# Notebook: antibody mutations against the sulfur carrier protein ThiS

The most distinctive residue of this site was the target's last one, a glycine with no side chain to grip, at the tip of a tail of three glycines. The target was ThiS, a sulfur carrier protein from Myxococcia, which bears its sulfur on that terminal glycine during thiamin synthesis. Beside the tail lay a mostly nonpolar strand surface that also held two acids.

Target sequence: MAITLNGLPHSLARGTSVAQLLVELQTPDFGAAVELNCTVVRKKDHAATELVAGDVVEIVHFVGGG

The binder was an antibody Fv, with heavy chain HC and light chain LC.

Starting design: VH: EVQLVESGGGLVQPGGSLRLSCAASGFHVRYFGMHWVRQAPGKGLEWVAAIIAKLGITYYADSVKGRFTISADTSKNTAYLQMNSLRAEDTAVYYCSREGYNPSSLVWGQGTLVTVSS VL: DIQMTQSPSSLSASVGDRVTITCRASQDISNYLAWYQQKPGKAPKLLIYSADKLQSGVPSRFSGSRSGTDFTLTISSLQPEDFATYYCQQHNSLPLTFGQGTKVEIK

Co-folded model of the target and the binder:
Amino acid sequence: MAITLNGLPHSLARGTSVAQLLVELQTPDFGAAVELNCTVVRKKDHAATELVAGDVVEIVHFVGGG
Amino acid sequence: EVQLVESGGGLVQPGGSLRLSCAASGFHVRYFGMHWVRQAPGKGLEWVAAIIAKLGITYYADSVKGRFTISADTSKNTAYLQMNSLRAEDTAVYYCSREGYNPSSLVWGQGTLVTVSS
Amino acid sequence: DIQMTQSPSSLSASVGDRVTITCRASQDISNYLAWYQQKPGKAPKLLIYSADKLQSGVPSRFSGSRSGTDFTLTISSLQPEDFATYYCQQHNSLPLTFGQGTKVEIK
């Protein structure tokens, strides 16, 4: 299935969750901000949030915990 | 394919100014940490500045605070480093780099040489 | 600031040798460490990210490991194209900091 990830097309297996996407991208689970269709997805909801074709995902990672 | 192309380097006198550009392709600069890292001739790597354009956040090394300004123009997909009050010790190759989805994974441009000399 | 102490600063080796380069962080950085290769006149090239993960397109003779705050880059059998300078880099916190580099030279 196809989504838009940070402004570009991205292909995923059907049934991929936000948590699984972060694992595939190797994004650390702390310091990442995820928006799905312009709505923040909180870390506690990453595993329960399933992506569908046409979803718009934006991921921003803070550099270091500081 | 991710590419970064730096430009704007050159020879400048102490106290002078230069603006470096980093033209990006294959990704949108808005969403990724963009960095400037420099390397003095024959020396190691030194981080200079970072910007996260979506969040409006900038960071600077202590050695350049107050003199350098990092910015981005997301409509041109380009990051910039404005360098003012240049000193001899700022002489280096300046690399633009982008954090990936994993912050360990930097992608680097080819660099642009800045020489600060009388 | 997190200091990265890299050793050795240089080494001489022959093709086929096993080469080991170490970095020690001044504080815990989890697995937020990368290894780069740099050849003269070129930008650094990512080899290893997240301490032990091989970047796509990098030969499997390169590997990374972590023990606490000690990190190791290993080249299992040195090839002619591996003569270069290697840097570790932490991304746990800003400022990003690099080891001082290890120059690997042909014996």
């Amino acid at each position: 299935m196809a989504i838009t990830l940070n402004g570009l097309p991205h292909s995923l297996a059907r049934g991929t969750s936000v948590a699984q996407l972060l694992v595939e991208l190797q994004t650390p689970d702390f310091g990442a901000a995820v928006e799905l269709n312009c709505t923040v997805v909180r870390k506690k909801d990453h595993a329960a949030t399933e992506l569908v074709a046409g979803d718009v995902v934006e991921i921003v990672h803070f550099v270091g915990g500081g | 394919e991710v590419q970064l192309v730096e430009s704007g380097g050159g020879l400048v006198q102490p106290g002078g100014s230069l603006r470096l550009s980093c033209a990006a392709s294959g990704f949108h600069v808005r969403y990724f940490g963009m960095h400037w890292v420099r390397q003095a001739p024959g020396k190691g790597l030194e981080w200079v500045a970072a910007i996260i354009a979506k969040l409006g956040i900038t960071y600077y090394a202590d050695s350049v605070k107050g003199r350098f300004t990092i910015s981005a123009d997301t409509s041109k997909n380009t990051a910039y480093l404005q360098m003012n009050s240049l000193r001899a010790e700022d002489t280096a190759v300046y690399y633009c780099s982008r954090e990936g989805y994993n912050p360990s994974s930097l992608v680097w441009g080819q660099g642009t040489l800045v020489t600060v000399s009388s | 600031d997190i200091q990265m102490t890299q050793s050795p600063s240089s080494l001489s080796a022959s093709v086929g040798d096993r080469v080991t380069i170490t970095c020690r962080a001044s504080q815990d950085i989890s697995n937020y460490l990368a290894w780069y290769q740099q050849k003269p006149g070129k930008a650094p090239k990512l080899l290893i990210y997240s301490a032990d993960k091989l970047q796509s397109g990098v030969p499997s003779r390169f590997s990374g490991s972590r023990s606490g705050t000690d990190f190791t880059l290993t080249i299992s059998s040195l090839q002619p194209e591996d003569f270069a300078t290697y840097y570790c880099q932490q991304h746990n916190s800003l400022p990003l900091t690099f080891g001082q580099g290890t120059k690997v030279e042909i014996k």

Numbering ran sequentially along each chain. Binder residues carry an HC or LC label; residues without one belong to the target. Every structure and every binding outcome here was computed, not measured in an experiment.

In the starting model, HC K54 formed salt bridges with E35 and E58, HC H28 reached the backbone of G7, and nonpolar side chains covered V60, F62 and V63. Each trial was compared with the reference, meaning the best design so far.

## Trial 1: HC I52->T, LC Y49->G, LC K53->Y

HC I52, in CDR-H2, lay against F62. LC Y49, a framework residue, hydrogen-bonded to Q26 and rested on it; LC K53, in CDR-L2, also touched Q26.

Seemingly, the variant's predicted affinity for the target was lower than that of the reference, which stayed unchanged. HC T52 only brushed V60, H61 and V63, and LC G49 had no steady contact. LC Y53 still covered Q26. A likely contributor was the swap of isoleucine for a smaller, more polar side chain beside F62, though three mutations moved together.

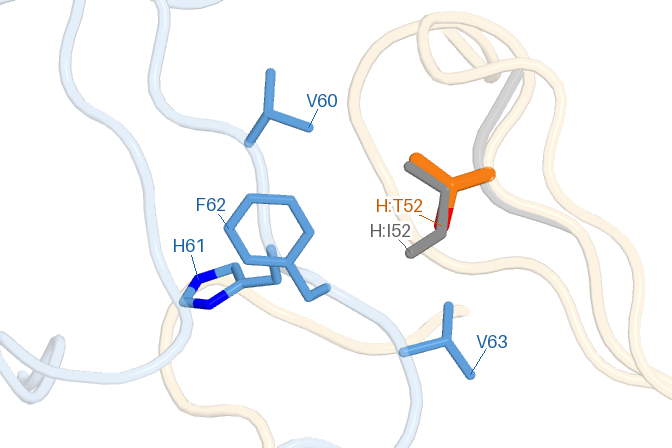
Close-up of HC I52->T, with the old side chain gray, the new one orange, and target residues V60, H61, F62 and V63 blue. Throughout, dashed lines are the polar contacts of just the one model drawn; the text follows the consensus of the predictions, so the two can differ.

## Trial 2: HC Y31->H, HC L55->G, HC N102->K

HC Y31, in CDR-H1, touched N6 and E58 and hydrogen-bonded to E58. HC L55, in CDR-H2, covered V60 and F62. HC N102, in CDR-H3, touched Q26 and hydrogen-bonded to its backbone.

After these mutations, the binder was predicted to show a large loss in affinity relative to the reference, which was kept. The model gave no trustworthy placement, so no new contacts could be read. Glycine at HC 55 removed the side chain that had covered V60 and F62, a plausible but unisolated part of the loss.

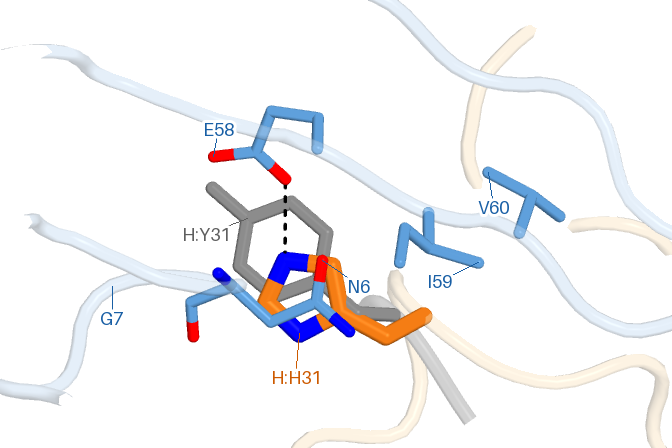
Close-up of HC Y31->H near target residues N6, G7, E58, I59 and V60.

## Trial 3: HC Y101->F, HC N102->S, LC H91->L

HC Y101, in CDR-H3, sat against L5, N6 and L25, while its backbone hydrogen-bonded to T27. HC N102 held Q26 as before. LC H91, in CDR-L3, grazed G64.

Entry for the three mutations: relative to the reference, predicted binding persisted about unchanged, and none was carried forward. HC F101 kept every contact of the tyrosine and added I59. HC S102 still touched Q26 but lost the hydrogen bond; LC L91 grazed V63. The shared aromatic ring probably let phenylalanine stand in for tyrosine here.

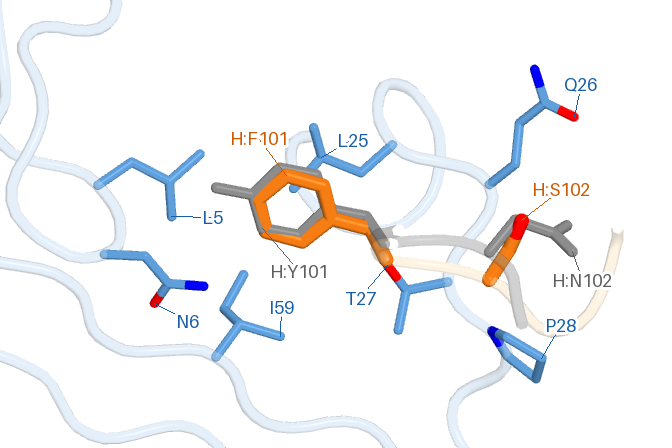
Close-up of HC Y101->F and HC N102->S near target residues L5, N6, L25, Q26, T27, P28 and I59.

## Trial 4: HC Y31->F, LC S30->N, LC Y32->I

HC Y31 touched N6 and E58 and hydrogen-bonded to E58. In CDR-L1, LC S30 had no steady contact, and LC Y32 lay against P28 and F30.

The triple mutation was expected to improve binding over the reference, and all three changes were carried forward. HC F31 kept N6 and E58 without the hydrogen bond. LC N30 and LC I32 each made only light contact with F30. The ring at HC 31 may matter more than its hydroxyl, but the contacts did not show where the gain came from.

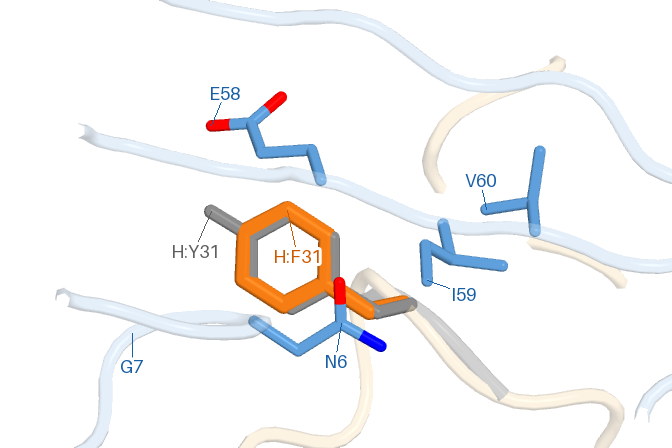
Close-up of HC Y31->F near target residues N6, G7, E58, I59 and V60.

## Trial 5: HC F32->L, LC K53->Y

HC F32, in CDR-H1, lay against N6. LC K53 touched Q26.

Taken alone, the variant may well bind the target less tightly than the reference, according to the prediction, so the reference stood. HC L32 turned to V60 and H61 instead of N6, while LC Y53 kept Q26. Losing the aromatic ring beside N6 may have cost something, though LC K53->Y was changed at the same time.

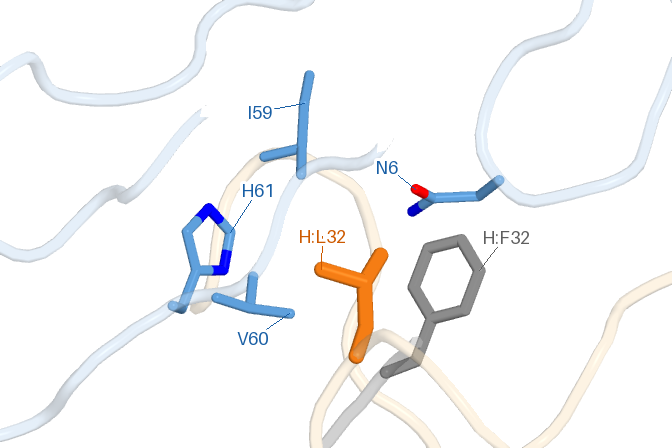
Close-up of HC F32->L near target residues N6, I59, V60 and H61.

## Trial 6: HC Y101->T, LC I32->L, LC N92->G

HC Y101 still filled the space by L5, N6 and L25, with its backbone bonded to T27. LC I32 lightly touched F30, and LC N92, in CDR-L3, had no steady contact in the current reference.

Together these mutations made predicted binding much weaker, and the reference was unchanged. The new pose was too uncertain to assign contacts. Threonine is far smaller than tyrosine and has no ring, so it probably could not fill the same space; the other two changes may also have contributed.

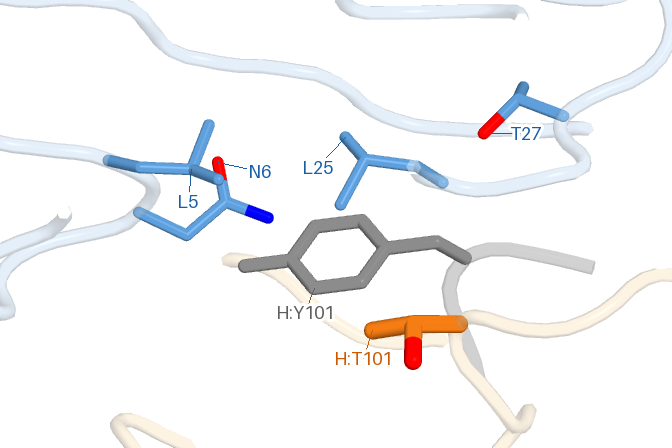
Close-up of HC Y101->T, the variant laid onto the earlier design's pose, near target residues L5, N6, L25 and T27.

## Trial 7: HC L106->T, LC N92->Y

HC L106, in CDR-H3, and LC N92 both lacked steady contact with the target.

Seemingly, the variant's predicted affinity for the target was higher than that of the reference, and both mutations were carried forward. LC Y92 now lay against F30, where LC N30 also settled, and LC I32 reached P28. HC T106 still touched nothing steadily. An added aromatic surface against F30 is the likeliest reason, although HC L106->T was not separated from it.

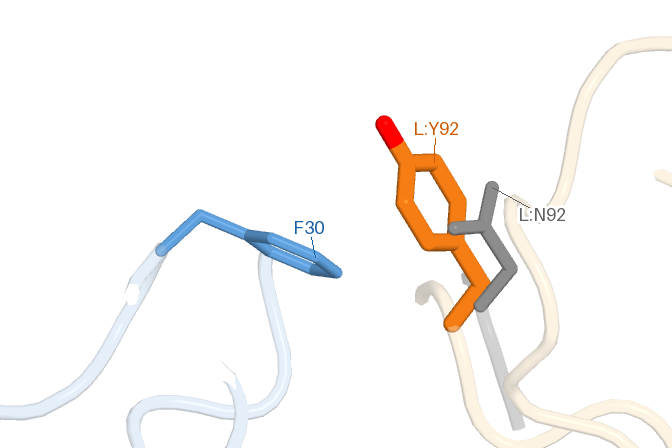
Close-up of LC N92->Y near target residue F30.

## Trial 8: HC N102->P, LC L94->V

The side chain of HC N102 hydrogen-bonded to the backbone of Q26. LC L94, in CDR-L3, lay against V63.

After the two mutations, the binder was predicted to show a large loss in affinity relative to the reference, which remained in place. HC P102 touched L25 and Q26, and LC V94 stayed on V63. Nearby, HC F32 lost N6, and HC Y101 lost L5 and N6. Proline's side chain cannot make the hydrogen bond that asparagine made, which may explain part of the drop.

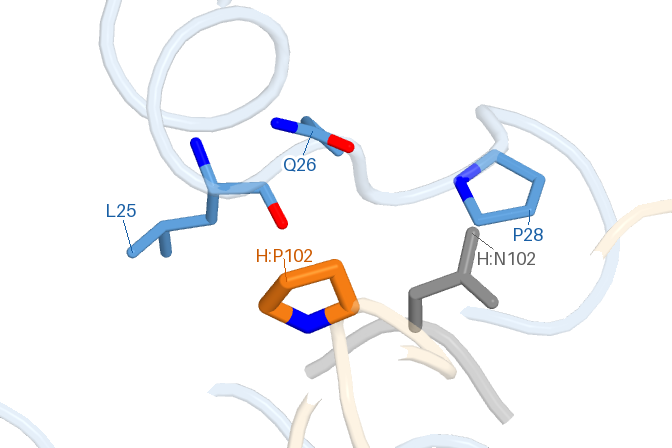
Close-up of HC N102->P near target residues L25, Q26 and P28.

## Trial 9: HC L55->Y, LC H91->L, LC S93->K

HC L55 rested on V60 in the current reference. LC H91 grazed V63, and LC S93, also in CDR-L3, grazed G64.

Entry for the three mutations: relative to the reference, predicted binding improved, and all three were carried forward. HC Y55 covered both V60 and F62. LC L91 and LC K93 made only slight contact with G64, while LC Y92 gained a backbone-to-backbone hydrogen bond with G66. The larger ring at HC 55 probably helped by covering more nonpolar surface, but it was not tested alone.

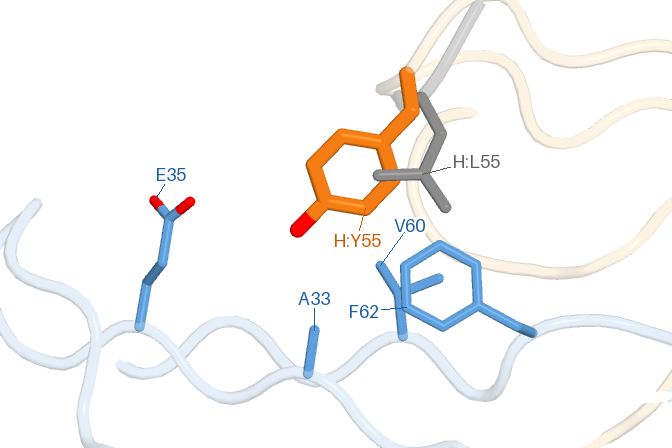
Close-up of HC L55->Y near target residues A33, E35, V60 and F62.

## Trial 10: HC F32->L, HC Y55->W, HC Y59->G

HC F32 lay against N6, HC Y55 covered V60 and F62, and HC Y59, in CDR-H2, touched V63.

The triple mutation was expected to weaken binding greatly against the reference, which was retained. HC W55 kept V60 and F62 and added A33, yet HC L32 made only slight contacts and HC G59 made none. Losing two aromatic side chains may have outweighed the extra surface of tryptophan.

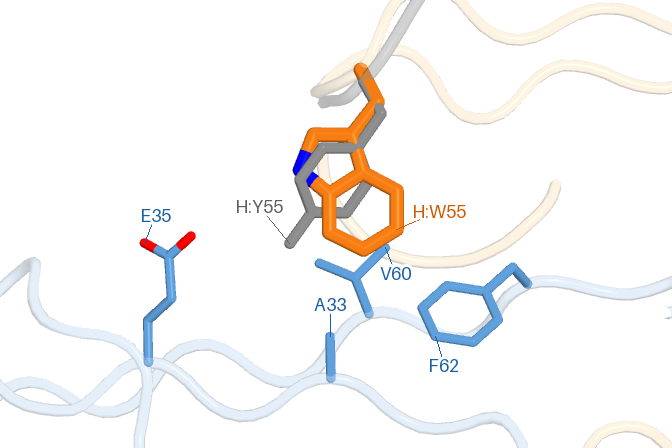
Close-up of HC Y55->W near target residues A33, E35, V60 and F62.

## Trial 11: HC I52->E, HC Y55->T, HC P103->E

HC I52 touched F62 and V63, HC Y55 covered V60 and F62, and HC P103, in CDR-H3, lay against P28 and H61.

Taken alone, the variant may well bind the target far less tightly than the reference, by prediction; the reference did not move. HC E52 kept only F62, while HC T55 and HC E103 had no steady contact. HC R30 gained a salt bridge with E58. That gain evidently did not compensate for placing acids where nonpolar side chains had been.

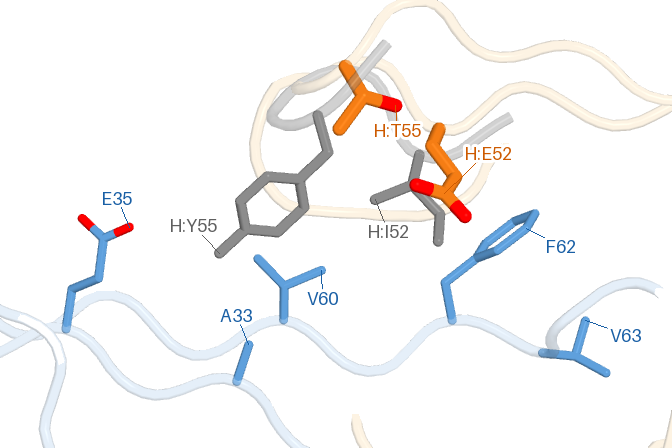
Close-up of HC I52->E and HC Y55->T near target residues A33, E35, V60, F62 and V63.

## Trial 12: HC F32->P, HC Y101->R, LC Y92->F

HC F32 touched N6. HC Y101 held L5, N6 and L25, with its backbone bonded to T27. LC Y92 lay against F30 and G66 and shared a backbone hydrogen bond with G66.

These mutations made predicted binding much weaker than the reference, which was kept. The binder settled in a different pose: HC R101 formed a salt bridge with E58 and touched V60, LC F92 moved to P28, and HC P32 lost steady contact. With the whole pose changed, the loss could not be traced to one residue.

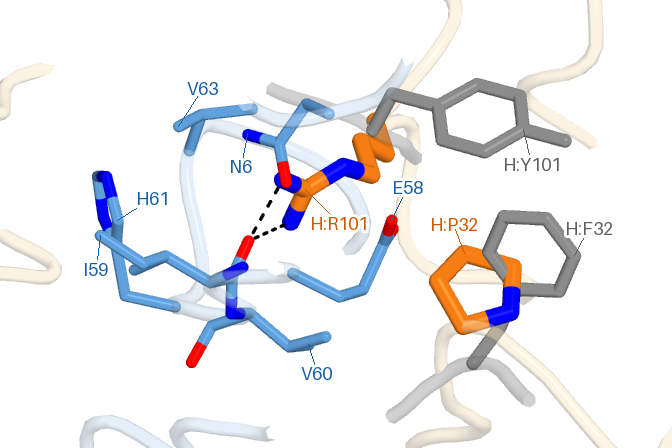
Close-up of HC Y101->R and HC F32->P, the old binder laid onto the new pose, near target residues N6, E58, I59, V60, H61 and V63.

## Trial 13: HC K54->R, HC Y101->F, LC Y92->S

HC K54, in CDR-H2, formed salt bridges with E35 and E58. HC Y101 and LC Y92 held the contacts described in the previous trial's reference.

Seemingly, the variant's predicted affinity for the target was far lower than that of the reference, which stood. HC R54 kept both salt bridges, and HC F101 kept its old contacts and added I59. LC S92 lost F30, and its backbone bond moved to G64. The missing ring at LC 92 is a plausible cause, but the contacts do not fully account for so large a drop.

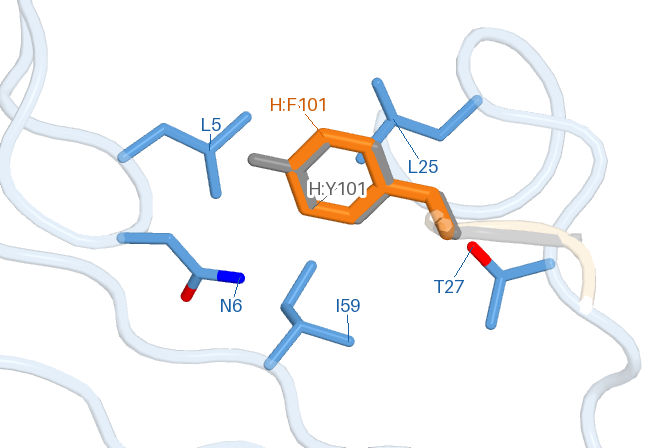
Close-up of HC Y101->F near target residues L5, N6, L25, T27 and I59.

## Trial 14: HC Y59->I, LC L91->H, LC L94->W

HC Y59 and LC L94 both touched V63, and LC L91 grazed G64.

After these mutations, the binder was predicted to show a large loss in affinity relative to the reference, which was unchanged. LC W94 stayed on V63 and LC H91 grazed it, but HC I59 lost steady contact. HC H35 and HC I52 also left V63. The much larger tryptophan may have crowded this area, though no single mutation was isolated.

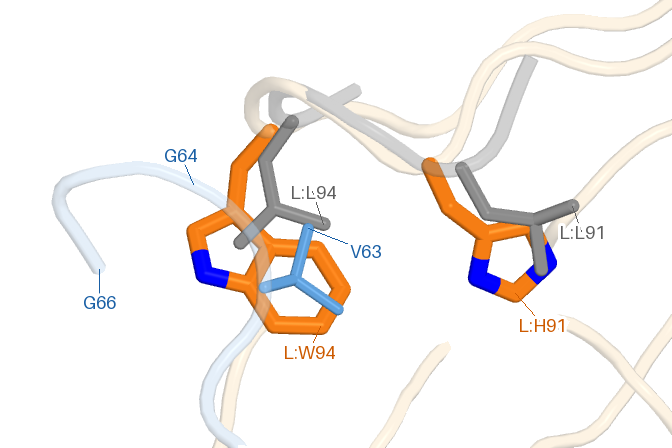
Close-up of LC L94->W and LC L91->H near target residues V63, G64 and G66.

## Trial 15: HC F32->S, LC L94->H

HC F32 lay against N6, and LC L94 against V63.

Entry for the two mutations: relative to the reference, predicted binding deteriorated sharply, and neither was carried forward. LC H94 hydrogen-bonded to the backbone of V63 and touched G64, but HC S32 had no steady contact. HC H35 and HC I52 left V63, and HC Y101 left N6. Serine is too small to replace the phenylalanine ring, a likely part of the loss.

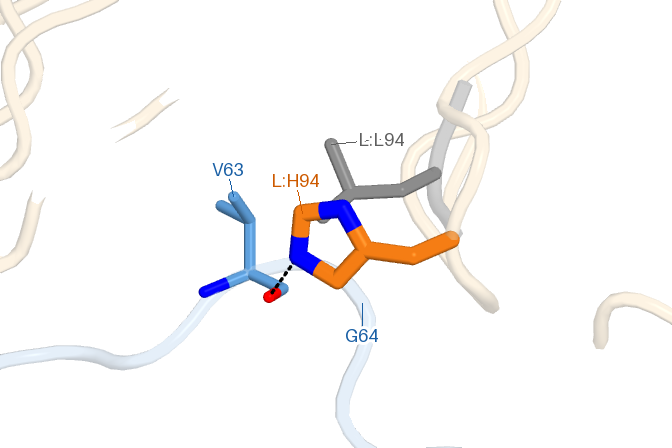
Close-up of LC L94->H near target residues V63 and G64.

## The resulting design

The best design was the one reached in trial 9, predicted to bind far better than the start. It carried HC Y31->F, L55->Y and L106->T, with LC S30->N, Y32->I, H91->L, N92->Y and S93->K.

Final design: VH: EVQLVESGGGLVQPGGSLRLSCAASGFHVRFFGMHWVRQAPGKGLEWVAAIIAKYGITYYADSVKGRFTISADTSKNTAYLQMNSLRAEDTAVYYCSREGYNPSSTVWGQGTLVTVSS VL: DIQMTQSPSSLSASVGDRVTITCRASQDINNILAWYQQKPGKAPKLLIYSADKLQSGVPSRFSGSRSGTDFTLTISSLQPEDFATYYCQQLYKLPLTFGQGTKVEIK

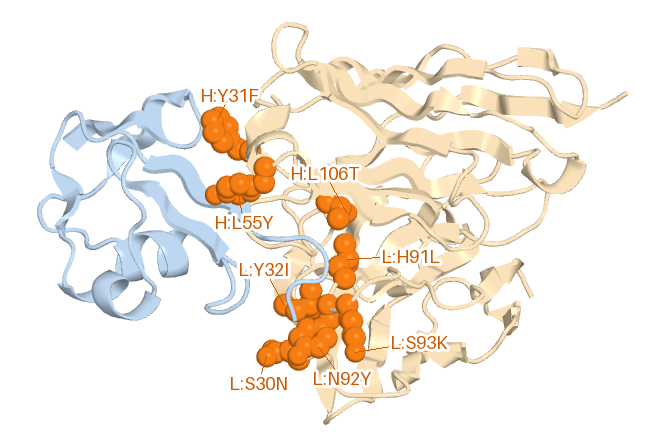
The whole final complex, target pale blue and binder pale orange, with the side chains that differ from the start as orange spheres.

## What this target wants from a binder

The predictions favored aromatic side chains at several heavy-chain positions. HC F31 met N6 and E58, HC F32 met N6, HC Y55 covered V60 and F62, and HC Y101 filled the space by L5, N6 and L25. Leucine, proline and serine at HC 32 all appeared in weaker variants, always alongside other changes. Phenylalanine at HC 101 was tolerated in one combination but not in another; threonine and arginine appeared only in much weaker ones.

A basic residue at HC 54 suited the acids E35 and E58. Nonpolar side chains at HC 52 and LC 94 suited F62 and V63, and HC Y59 added to the cover over V63. At HC 102, asparagine's bond to the Q26 backbone looked useful but not essential, since serine appeared in a variant predicted to be on par. On the light chain, tyrosine at LC 92 suited F30 and the glycine tail.

The predictions advise against acids at HC 52 and HC 103, loss of the side chain at HC 55, and small replacements at HC 101 or LC 92. Extra bulk or a new polar bond did not guarantee a gain: tryptophan at HC 55 and histidine at LC 94 both came with large predicted losses. Because every trial combined mutations, these remain preferences to test singly, not settled rules.